# Side-chain substitutions in a nanobody designed against a Spirurina globin

The starting design is a 124-residue nanobody (VHH), modelled with its CDR3 loop lying across a helical face of the target and CDR1 alongside. The target is a globin domain-containing protein from Spirurina, and the sequence shown may be a single domain of it. Every structure here is computed, and each gain or loss in binding is likewise an estimate rather than a measurement.

Target sequence: ISCANSFKLVASNYDRIENNSSPSSRRSSYVASLNRIRIQQSFKASNKQFSKDLGRSIFKRSSLIRNEFRSFLADLPEDIFEKLSLAIFVVLSESVENINDMDKVINAVAKSFGEQFVELYHLGFRPDYFAVIADAAIAECVKLDGGMHKRCETTLAWSQLIAIIFTGVRDGYYARLRKFRRGSYGKR

Starting nanobody: DVQLVESGGGLVHPGGSLRLSCAASGRTSRIKQMGWFRQAPGKDREFVAAILWSDGSTYYADSVQGRFTISRDNDKNSVYLQMNSLKPEDTAVYYCAASLTDEEPLSLLIVFYWGRGTQVTVSS

This is the structural model for those sequences.
């Protein structure tokens, strides 16, 4: 029996047990209970001085996945790269800390992180790079587990969390982009 | 989650003084530094001053050094900006900002919570 079949059966059963009158908010931001436990254990196991190191690794992996992202990253000022690396770590850390209520993360730190990329468009950032960063983040966070769980279980857990985070990131980007366009239009 | 509320803005003559306050509420235990940014009409939001939560050290933009003083009240999770010798170029909306990092300098990239802003106008 594959890990995907096991997760599907558990998630389906627990979702049916919950009685709710407003399912839409749960669907977009809910992390399954078992996935929450796996993520928390993996992240605690890596609690050394890795704040910028994890973020740096995510962006460097992203550049290996996509040549256009490599070019974008190569042109970034060093201080911007270092601050973005720290910022993505903060988003991940806050997500783990608030994993039981991801709406707080989506509407705060994830949104704020996404907004910052609007200003980077003229340096070569494109919003389809968010998927590349998300895939790299999953891969780097799976590595934090150190073999504590089966790889497929860890990958599914982080994939669920990272997908929720990047909903907030994309929402922040596009909300800021709309405001920026209105401000530029209004100056004419 | 975290809410920042500014107060103390207003109209003042050149050379005058104002004191801005920012009260932080909600899940404030994870804040590592707080500060102030300002935005004049038609300009980008710019850094003014910050204070680190761990040791209370402060730092300032060159344009306000010696005139502005940031301070805090740990019991109330509040920060204050004393603005002296105000000039017309200090006219802006002042925003309280909070970061979950102690990285210096505070910049837009690492501010995760913003207040709604308070207007400061320096005019004769």
């Amino acid at each position: 029996i594959s890990c995907a079949n096991s997760f599907k059966l558990v998630a389906s059963n627990y979702d049916r047990i919950e009685n709710n009158s407003s399912p839409s908010s749960r669907r977009s931001s809910y992390v399954a209970s078992l996935n929450r436990i796996r993520i928390q254990q993996s992240f605690k196991a890596s609690n050394k001085q890795f704040s910028k190191d994890l973020g740096r690794s995510i962006f460097k992996r992203s550049s290996l996945i996509r040549n256009e992202f490599r070019s974008f990253l190569a042109d970034l000022p060093e201080d911007i790269f270092e601050k973005l690396s720290l910022a993505i770590f903060v988003v991940l850390s806050e997500s783990v800390e608030n994993i039981n209520d991801m709406d707080k993360v989506i509407n705060a730190v994830a949104k704020s992180f996404g907004e910052q990329f609007v200003e980077l468009y003229h340096l070569g950032f494109r919003p389809d790079y968010f998927a590349v960063i998300a895939d790299a983040a999953i891969a780097e966070c799976v590595k934090l587990d150190g073999g504590m769980h089966k790889r497929c279980e860890t990958t599914l857990a982080w994939s669920q969390l990272i997908a929720i985070i990047f909903t907030g990131v994309r929402d922040g980007y596009y909300a800021r982009l709309r405001k920026f366009r209105r401000g530029s239009y209004g100056k004419r | 989650d975290v809410q920042l509320v500014e107060s103390g803005g207003g109209l003042v003559h050149p050379g005058g003084s104002l004191r801005l306050s920012c009260a932080a509420s909600g899940r404030t235990s994870r804040i590592k530094q707080m500060g102030w940014f300002r935005q004049a009409p038609g300009k980008d939001r710019e850094f003014v001053a910050a204070i680190l939560w761990s040791d209370g050290s402060t730092y300032y933009a060159d344009s306000v050094q010696g005139r502005f003083t940031i301070s805090r009240d740990n019991d109330k999770n509040s920060v204050y900006l004393q603005m002296n010798s105000l000039k017309p170029e200090d006219t802006a909306v002042y925003y309280c900002a909070a970061s979950l990092t102690d990285e210096e300098p505070l910049s837009l990239l690492i501010v995760f919570y913003w207040g709604r802003g308070t207007q400061v106008t320096v005019s004769s």

Numbering runs sequentially along each chain and follows no antibody scheme. CDR3 covers target residues from Ile80 to Glu94 and reaches Ala108, Val109, Ser112 and Gln116, while CDR1 meets a polar patch around target Glu94, Glu97 and Asn98. Each step makes one or more substitutions in the baseline, meaning the best design so far.

## Step 1. F112Q

As I read the prediction, F112Q is a large loss for binding. In CDR3, the nanobody's Phe112 rests on target Ala87, Val90 and Val109, whereas the glutamine variant has no reliable bound arrangement. A polar amide is probably a poor replacement for a ring on this nonpolar patch. The baseline is unchanged.

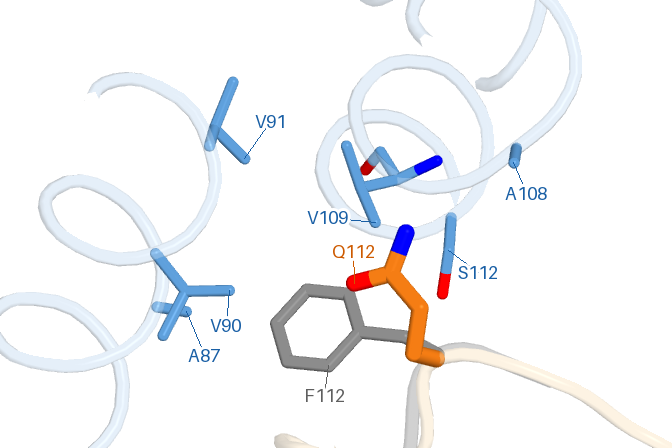
F112Q overlaid on the earlier pose near target Ala87, Val90 and Val109, with the old side chain gray, the new one orange and target residues blue. The close-ups each come from a single predicted structure, whose polar contacts are dashed; the text goes by what most predictions agree on, which may be fewer bonds.

## Step 2. L109G

For the L109G variant, predicted binding deteriorates sharply. The nanobody's Leu109, also in CDR3, lies against target Ile80, Lys83 and Gln116. Glycine removes that hydrocarbon surface and loosens the backbone, and either effect could explain why the variant cannot be placed with confidence. Leucine stays.

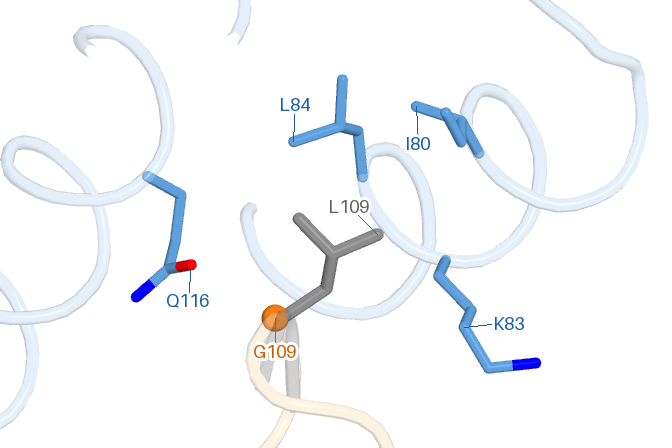
L109G overlaid on the earlier pose, with target Ile80, Lys83, Leu84 and Gln116.

## Step 3. R27K+V111R

When R27K+V111R is introduced into the baseline, modelled binding is greatly weakened. Arg27 in CDR1 hydrogen-bonds to target Asn98, close to the like charge of target Lys104, and Val111 in CDR3 bonds through its backbone to target Ser112. Lysine offers fewer hydrogen-bond donors than arginine, while the second substitution adds bulk and charge. No dependable pose emerges to separate these effects, and both are dropped.

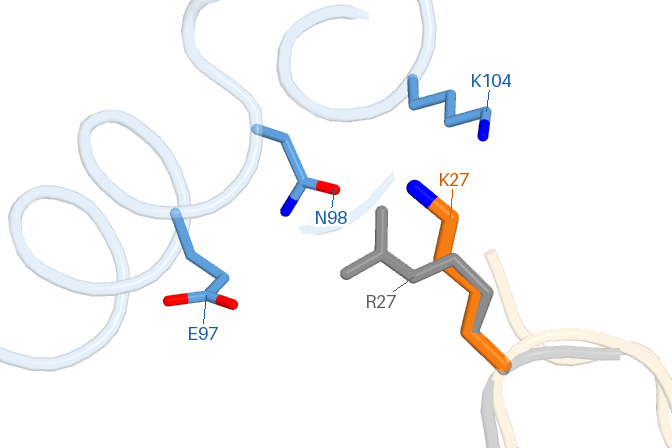
R27K overlaid on the earlier pose, with target Glu97, Asn98 and Lys104.

## Step 4. P105V

The P105V variant, set against the baseline, is predicted to be a stronger binder. Pro105 in CDR3 only grazes target Lys83, and valine makes no consistent contact, so the differences lie elsewhere. The nanobody's Arg27 gains a salt bridge with target Asp101, its Thr101 reaches target Val90, and its Glu103 trades a salt bridge with target Lys52 for a hydrogen bond to target Ser51. Removing the proline ring may let the loop settle differently. This variant becomes the baseline.

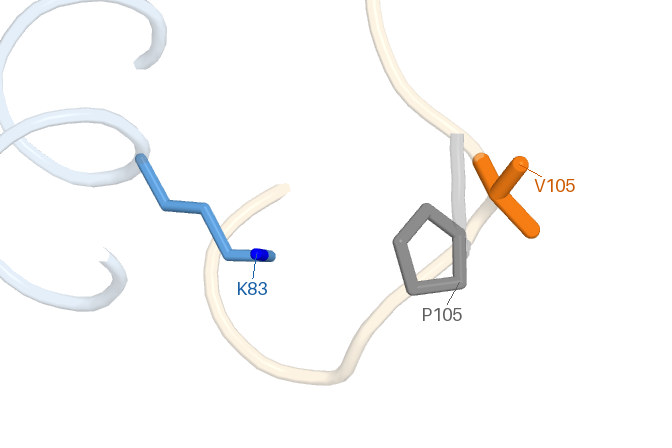
P105V beside target Lys83.

## Step 5. L108G

Next to the new baseline, the L108G variant is expected to bind far worse. Leu108 in CDR3 merely brushes target Gln116, so its contacts do not explain why the variant lacks a credible pose. The leucine may help shape the loop, and it is retained.

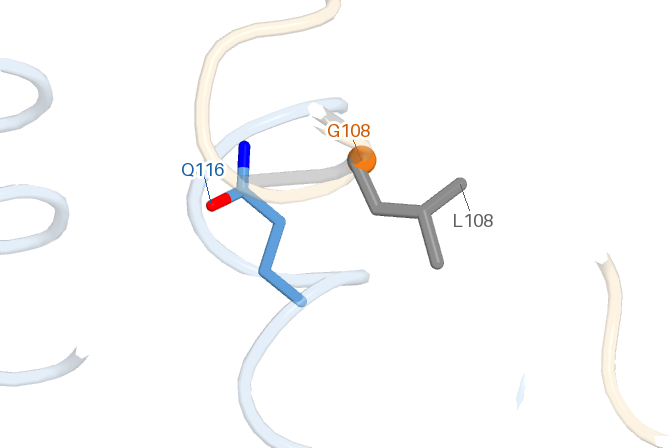
L108G beside target Gln116.

## Step 6. Y113Q

On my reading of the model, Y113Q is a heavy loss for binding. Tyr113, at the end of CDR3, sits on target Ala108, and with glutamine the complex becomes uncertain. A flat ring plausibly covers the small alanine better than a flexible amide can. Tyrosine is kept.

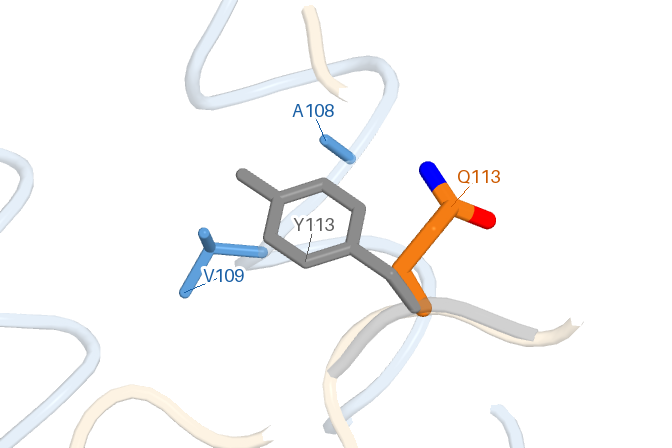
Y113Q overlaid on the earlier pose, with target Ala108 and Val109.

## Step 7. R30S+E104D

For the R30S+E104D variant, computed binding falls steeply. Arg30 in CDR1 forms salt bridges with target Glu94 and Glu97. Glu104 in CDR3 does the same with target Lys52 and Lys83, and also touches target Leu86. Serine gives up both charge and reach, whereas aspartate only shortens the acid, which makes R30S the likelier cause. The variant has no trustworthy pose to confirm this, and the pair is not adopted.

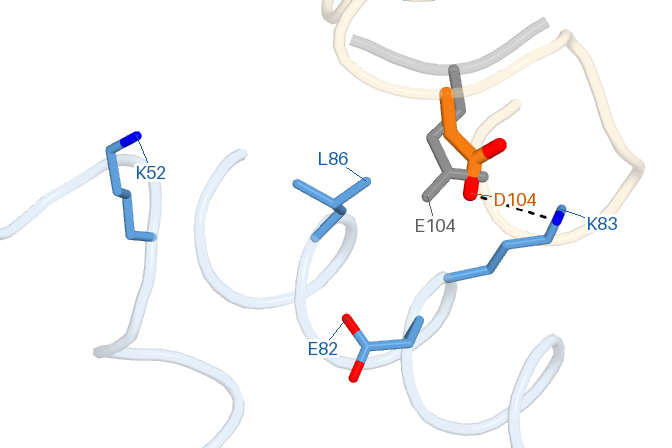
E104D with target Lys52, Glu82, Lys83 and Leu86.

## Step 8. E103D+L109H

With E103D+L109H in the baseline, predicted binding is much weaker. Glu103 in CDR3 hydrogen-bonds to target Ser51 and leans on target Leu86, and the shorter aspartate may fall short of them. Histidine puts a polar ring where the nanobody's Leu109 meets target Ile80, Lys83 and Gln116. Either could account for the unresolved binding mode, and neither is carried forward.

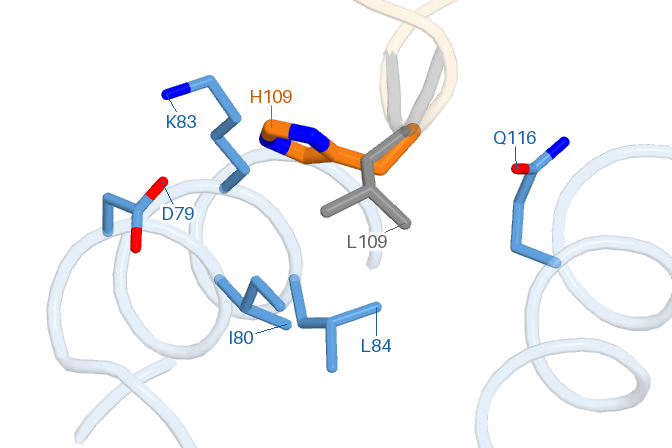
L109H overlaid on the earlier pose, with target Ile80, Lys83, Leu84 and Gln116.

## Step 9. F112G

Set against the baseline, the F112G variant is modelled as a far weaker binder. The nanobody's Phe112 covers target Ala87, Val90 and Val109, and in this baseline its backbone bonds to target Ser112. Glycine could still offer that backbone bond, yet no convincing pose remains, which suggests that the ring is what matters. Phenylalanine stays.

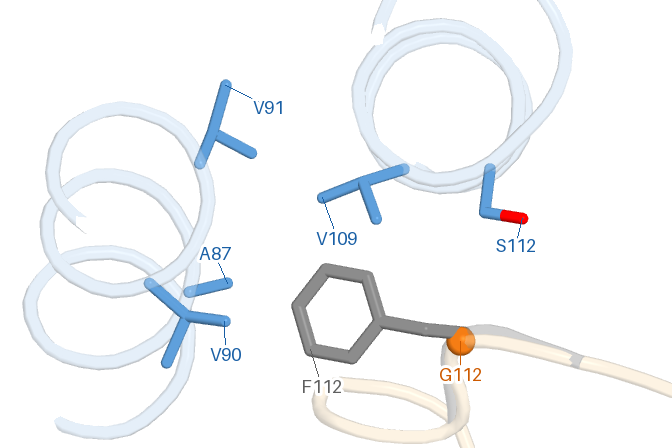
F112G overlaid on the earlier pose, with target Ala87, Val90, Val109 and Ser112.

## Step 10. T101V

Compared with the baseline, the T101V variant is predicted to bind much worse. Thr101 in CDR3 rests on target Leu86 and Val90. Valine has nearly the same shape and ought to suit these nonpolar neighbours, so the contacts do not explain the loss of a well-defined complex. The threonine hydroxyl may support the loop itself. The baseline stands.

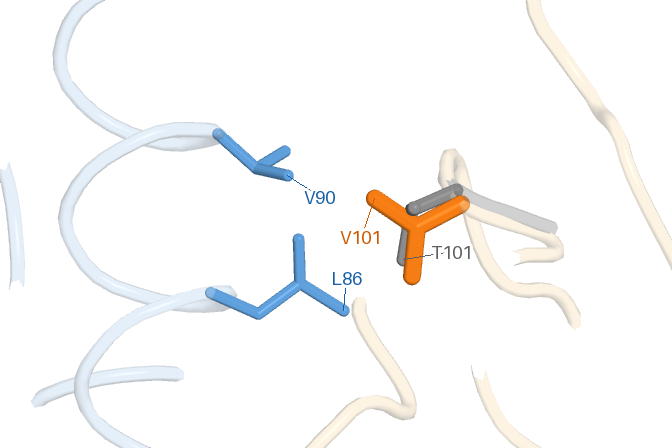
T101V with target Leu86 and Val90.

## Step 11. F112Y

I read the computed result for F112Y as a major loss for binding. Tyrosine keeps the ring that the nanobody lays on target Ala87, Val90 and Val109, adding only a hydroxyl, yet the variant cannot be reliably positioned. Together with the glutamine and glycine results, this suggests a snug site that needs bulk but does not tolerate a polar tip. Phenylalanine is again retained.

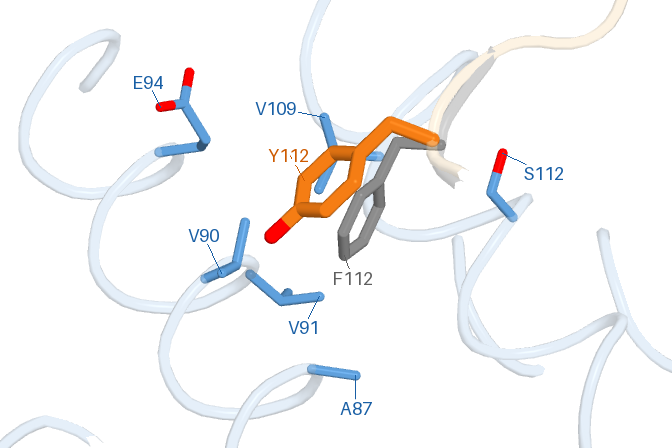
F112Y overlaid on the earlier pose, with target Ala87, Val90, Glu94 and Val109.

## Step 12. L100R+E103K

For the L100R+E103K variant, binding is expected to deteriorate severely. Leu100 in CDR3 lies on target Val90 and Glu94, and arginine, although it might pair with the glutamate, brings charge next to the valine. E103K reverses the charge of the nanobody residue that meets target Ser51 and Leu86, close to target Lys52. The bound arrangement is too uncertain to tell which matters more, and both are discarded.

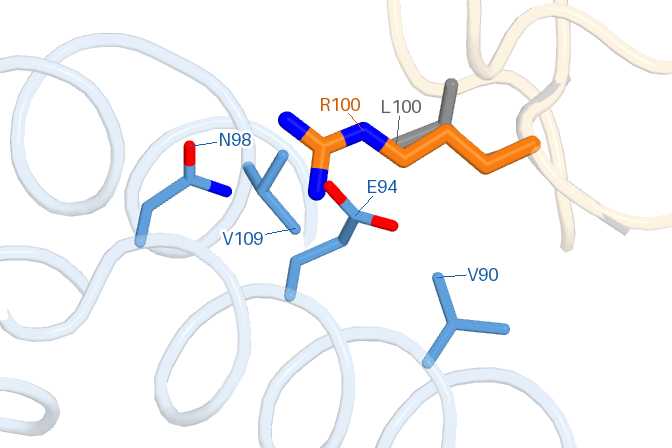
L100R overlaid on the earlier pose, with target Val90, Glu94, Asn98 and Val109.

## Step 13. R30K

When R30K is introduced into the baseline, predicted binding is weakened. The nanobody's Arg30 forms salt bridges with target Glu94 and Glu97, but lysine makes only glancing contact with them. The bridge from its Arg27 to target Asp101 also disappears. Since the charge is conserved, this acidic patch appears to need arginine's longer reach and broad guanidinium group. Arginine is kept.

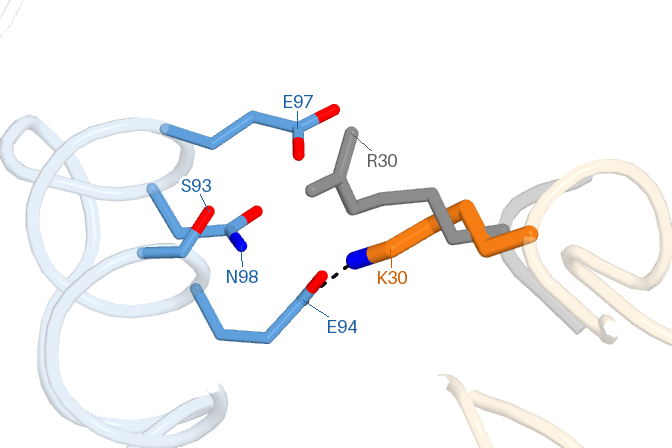
R30K with target Ser93, Glu94, Glu97 and Asn98.

## Step 14. T101W

The T101W variant, relative to the baseline, is computed to be a much weaker binder. Tryptophan replaces the nanobody's compact Thr101 against target Leu86 and Val90, and the model offers no secure placement. Crowding is plausible, but as valine also fares badly, the missing hydroxyl may be the common factor. Threonine remains.

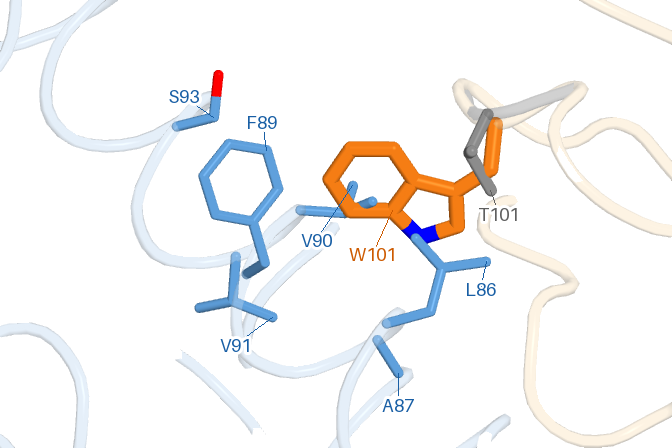
T101W overlaid on the earlier pose, with target Leu86, Phe89, Val90 and Ser93.

## Step 15. E104D+L109I

Next to the baseline, the E104D+L109I variant is predicted to bind better. The nanobody's Asp104 keeps the salt bridges to target Lys52 and Lys83, while its packing moves from target Lys52 and Leu86 to Lys83. Its Ile109 still meets target Ile80 and Lys83 but exchanges Gln116 for Leu84, a more natural partner for a hydrocarbon side chain. The backbone bond to target Ser112 shifts from the nanobody's Phe112 to Val111.

Neither substitution can be credited alone, although aspartate's acceptability here points further toward R30S as the problem in step 7. Both enter the baseline.

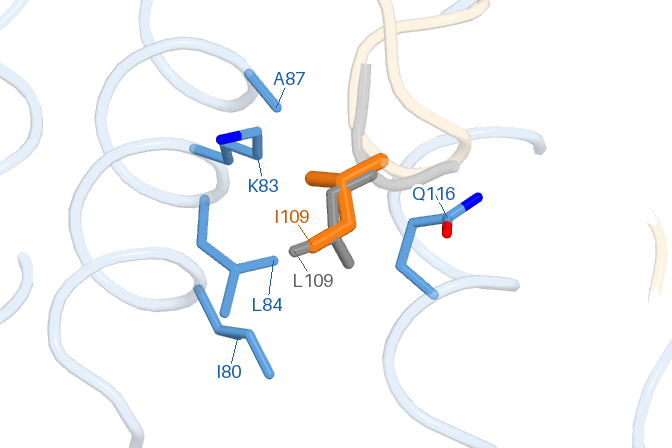
L109I with target Ile80, Lys83, Leu84 and Gln116.

## Step 16. R27G+I109V

As I interpret the prediction, R27G+I109V is a large loss for binding. The nanobody's Val109 touches the same target residues as isoleucine: Ile80, Lys83 and Leu84. Its Gly27, however, loses arginine's hydrogen bond to target Asn98, salt bridge with Asp101 and packing against Lys104. The bridge from the nanobody's Arg30 to target Glu97 goes too, and the backbone bond to target Ser112 returns to Phe112. The contacts implicate R27G, though the smaller valine may contribute. Neither is kept.

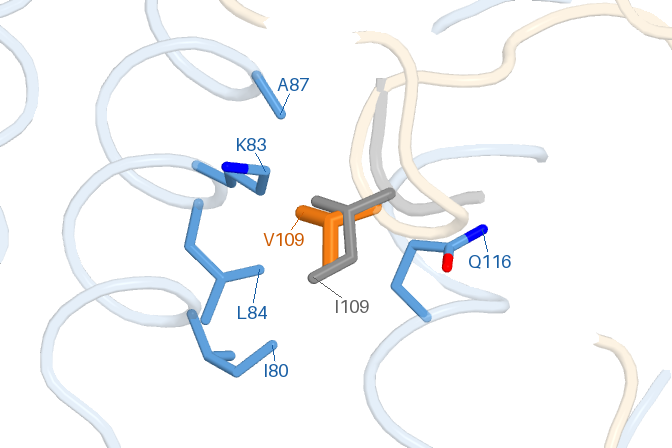
I109V with target Ile80, Lys83, Leu84 and Ala87.

## Step 17. E103Y

For the E103Y variant, modelled binding declines drastically. The nanobody's Glu103 bonds to target Ser51 and rests on target Leu86, while the tyrosine variant has no clear binding mode. Along with the paired aspartate and lysine results, this is consistent with a need for both glutamate's length and its charge. The baseline is unchanged.

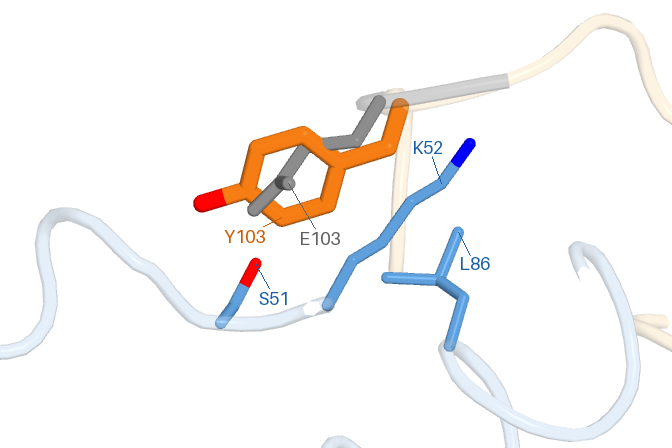
E103Y with target Ser51, Lys52 and Leu86.

## Step 18. I110L

When I110L is introduced into the baseline, predicted binding is improved. Ile110 in CDR3 only skims target Lys83 and Leu86, whereas leucine settles against both and reaches target Ala87. Leucine branches farther from the backbone, which probably places the same volume closer to the helix. The gain comes despite the nanobody's Arg27 no longer resting on target Lys104, and the substitution is adopted.

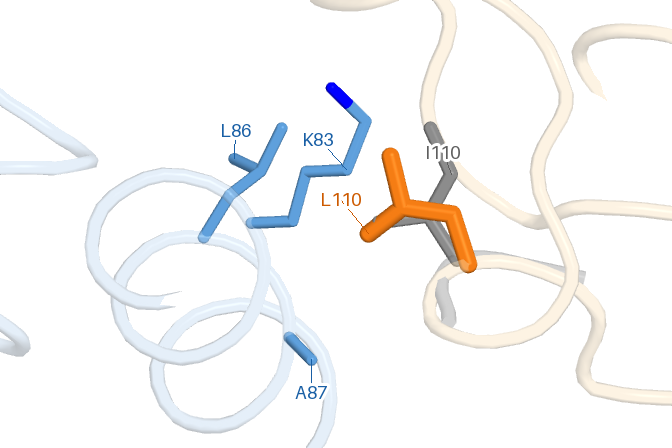
I110L with target Lys83, Leu86 and Ala87.

## The resulting design and what the target favors

The best design overall carries E104D+P105V+L109I+I110L. It is predicted to bind far better than the starting nanobody, and its interface is modelled with confidence.

Final nanobody: DVQLVESGGGLVHPGGSLRLSCAASGRTSRIKQMGWFRQAPGKDREFVAAILWSDGSTYYADSVQGRFTISRDNDKNSVYLQMNSLKPEDTAVYYCAASLTDEDVLSLILVFYWGRGTQVTVSS

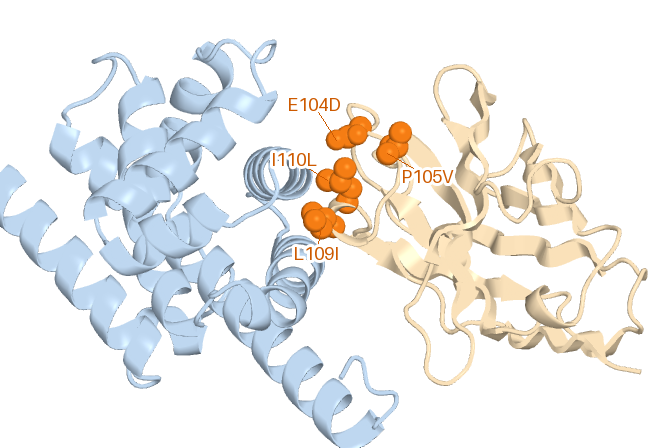
The whole final complex, with the target pale blue, the nanobody pale orange and the side chains that differ from the start shown as orange spheres.

The predictions favor a closely fitted, nonpolar CDR3 core. The nanobody needs Phe112 on target Ala87, Val90 and Val109, and Tyr113 on target Ala108. Its Ile109 and Leu110 cover the target helix from Ile80 to Ala87, while its Leu100 and small, hydroxyl-bearing Thr101 lie against target Val90.

Around this core, they favor complementary charges with suitable reach. In CDR1, Arg30 pairs with target Glu94, and Arg27 with target Asn98 and Asp101. In CDR3, Glu103 bonds to target Ser51, and an acid at position 104 pairs with target Lys83. The evidence for nanobody positions 27, 100 and 104 comes only from paired substitutions. Valine in place of Pro105 and retention of Leu108 are also favored, probably for the shape they give the loop.

The predictions argue against glycine at nanobody positions 108, 109 and 112, against glutamine in place of either aromatic residue, and against tryptophan at 101 or tyrosine at 103. Even the conservative substitutions F112Y, T101V and R30K are unfavorable, so this surface appears to need the particular shape and polarity of each side chain as well as its general class.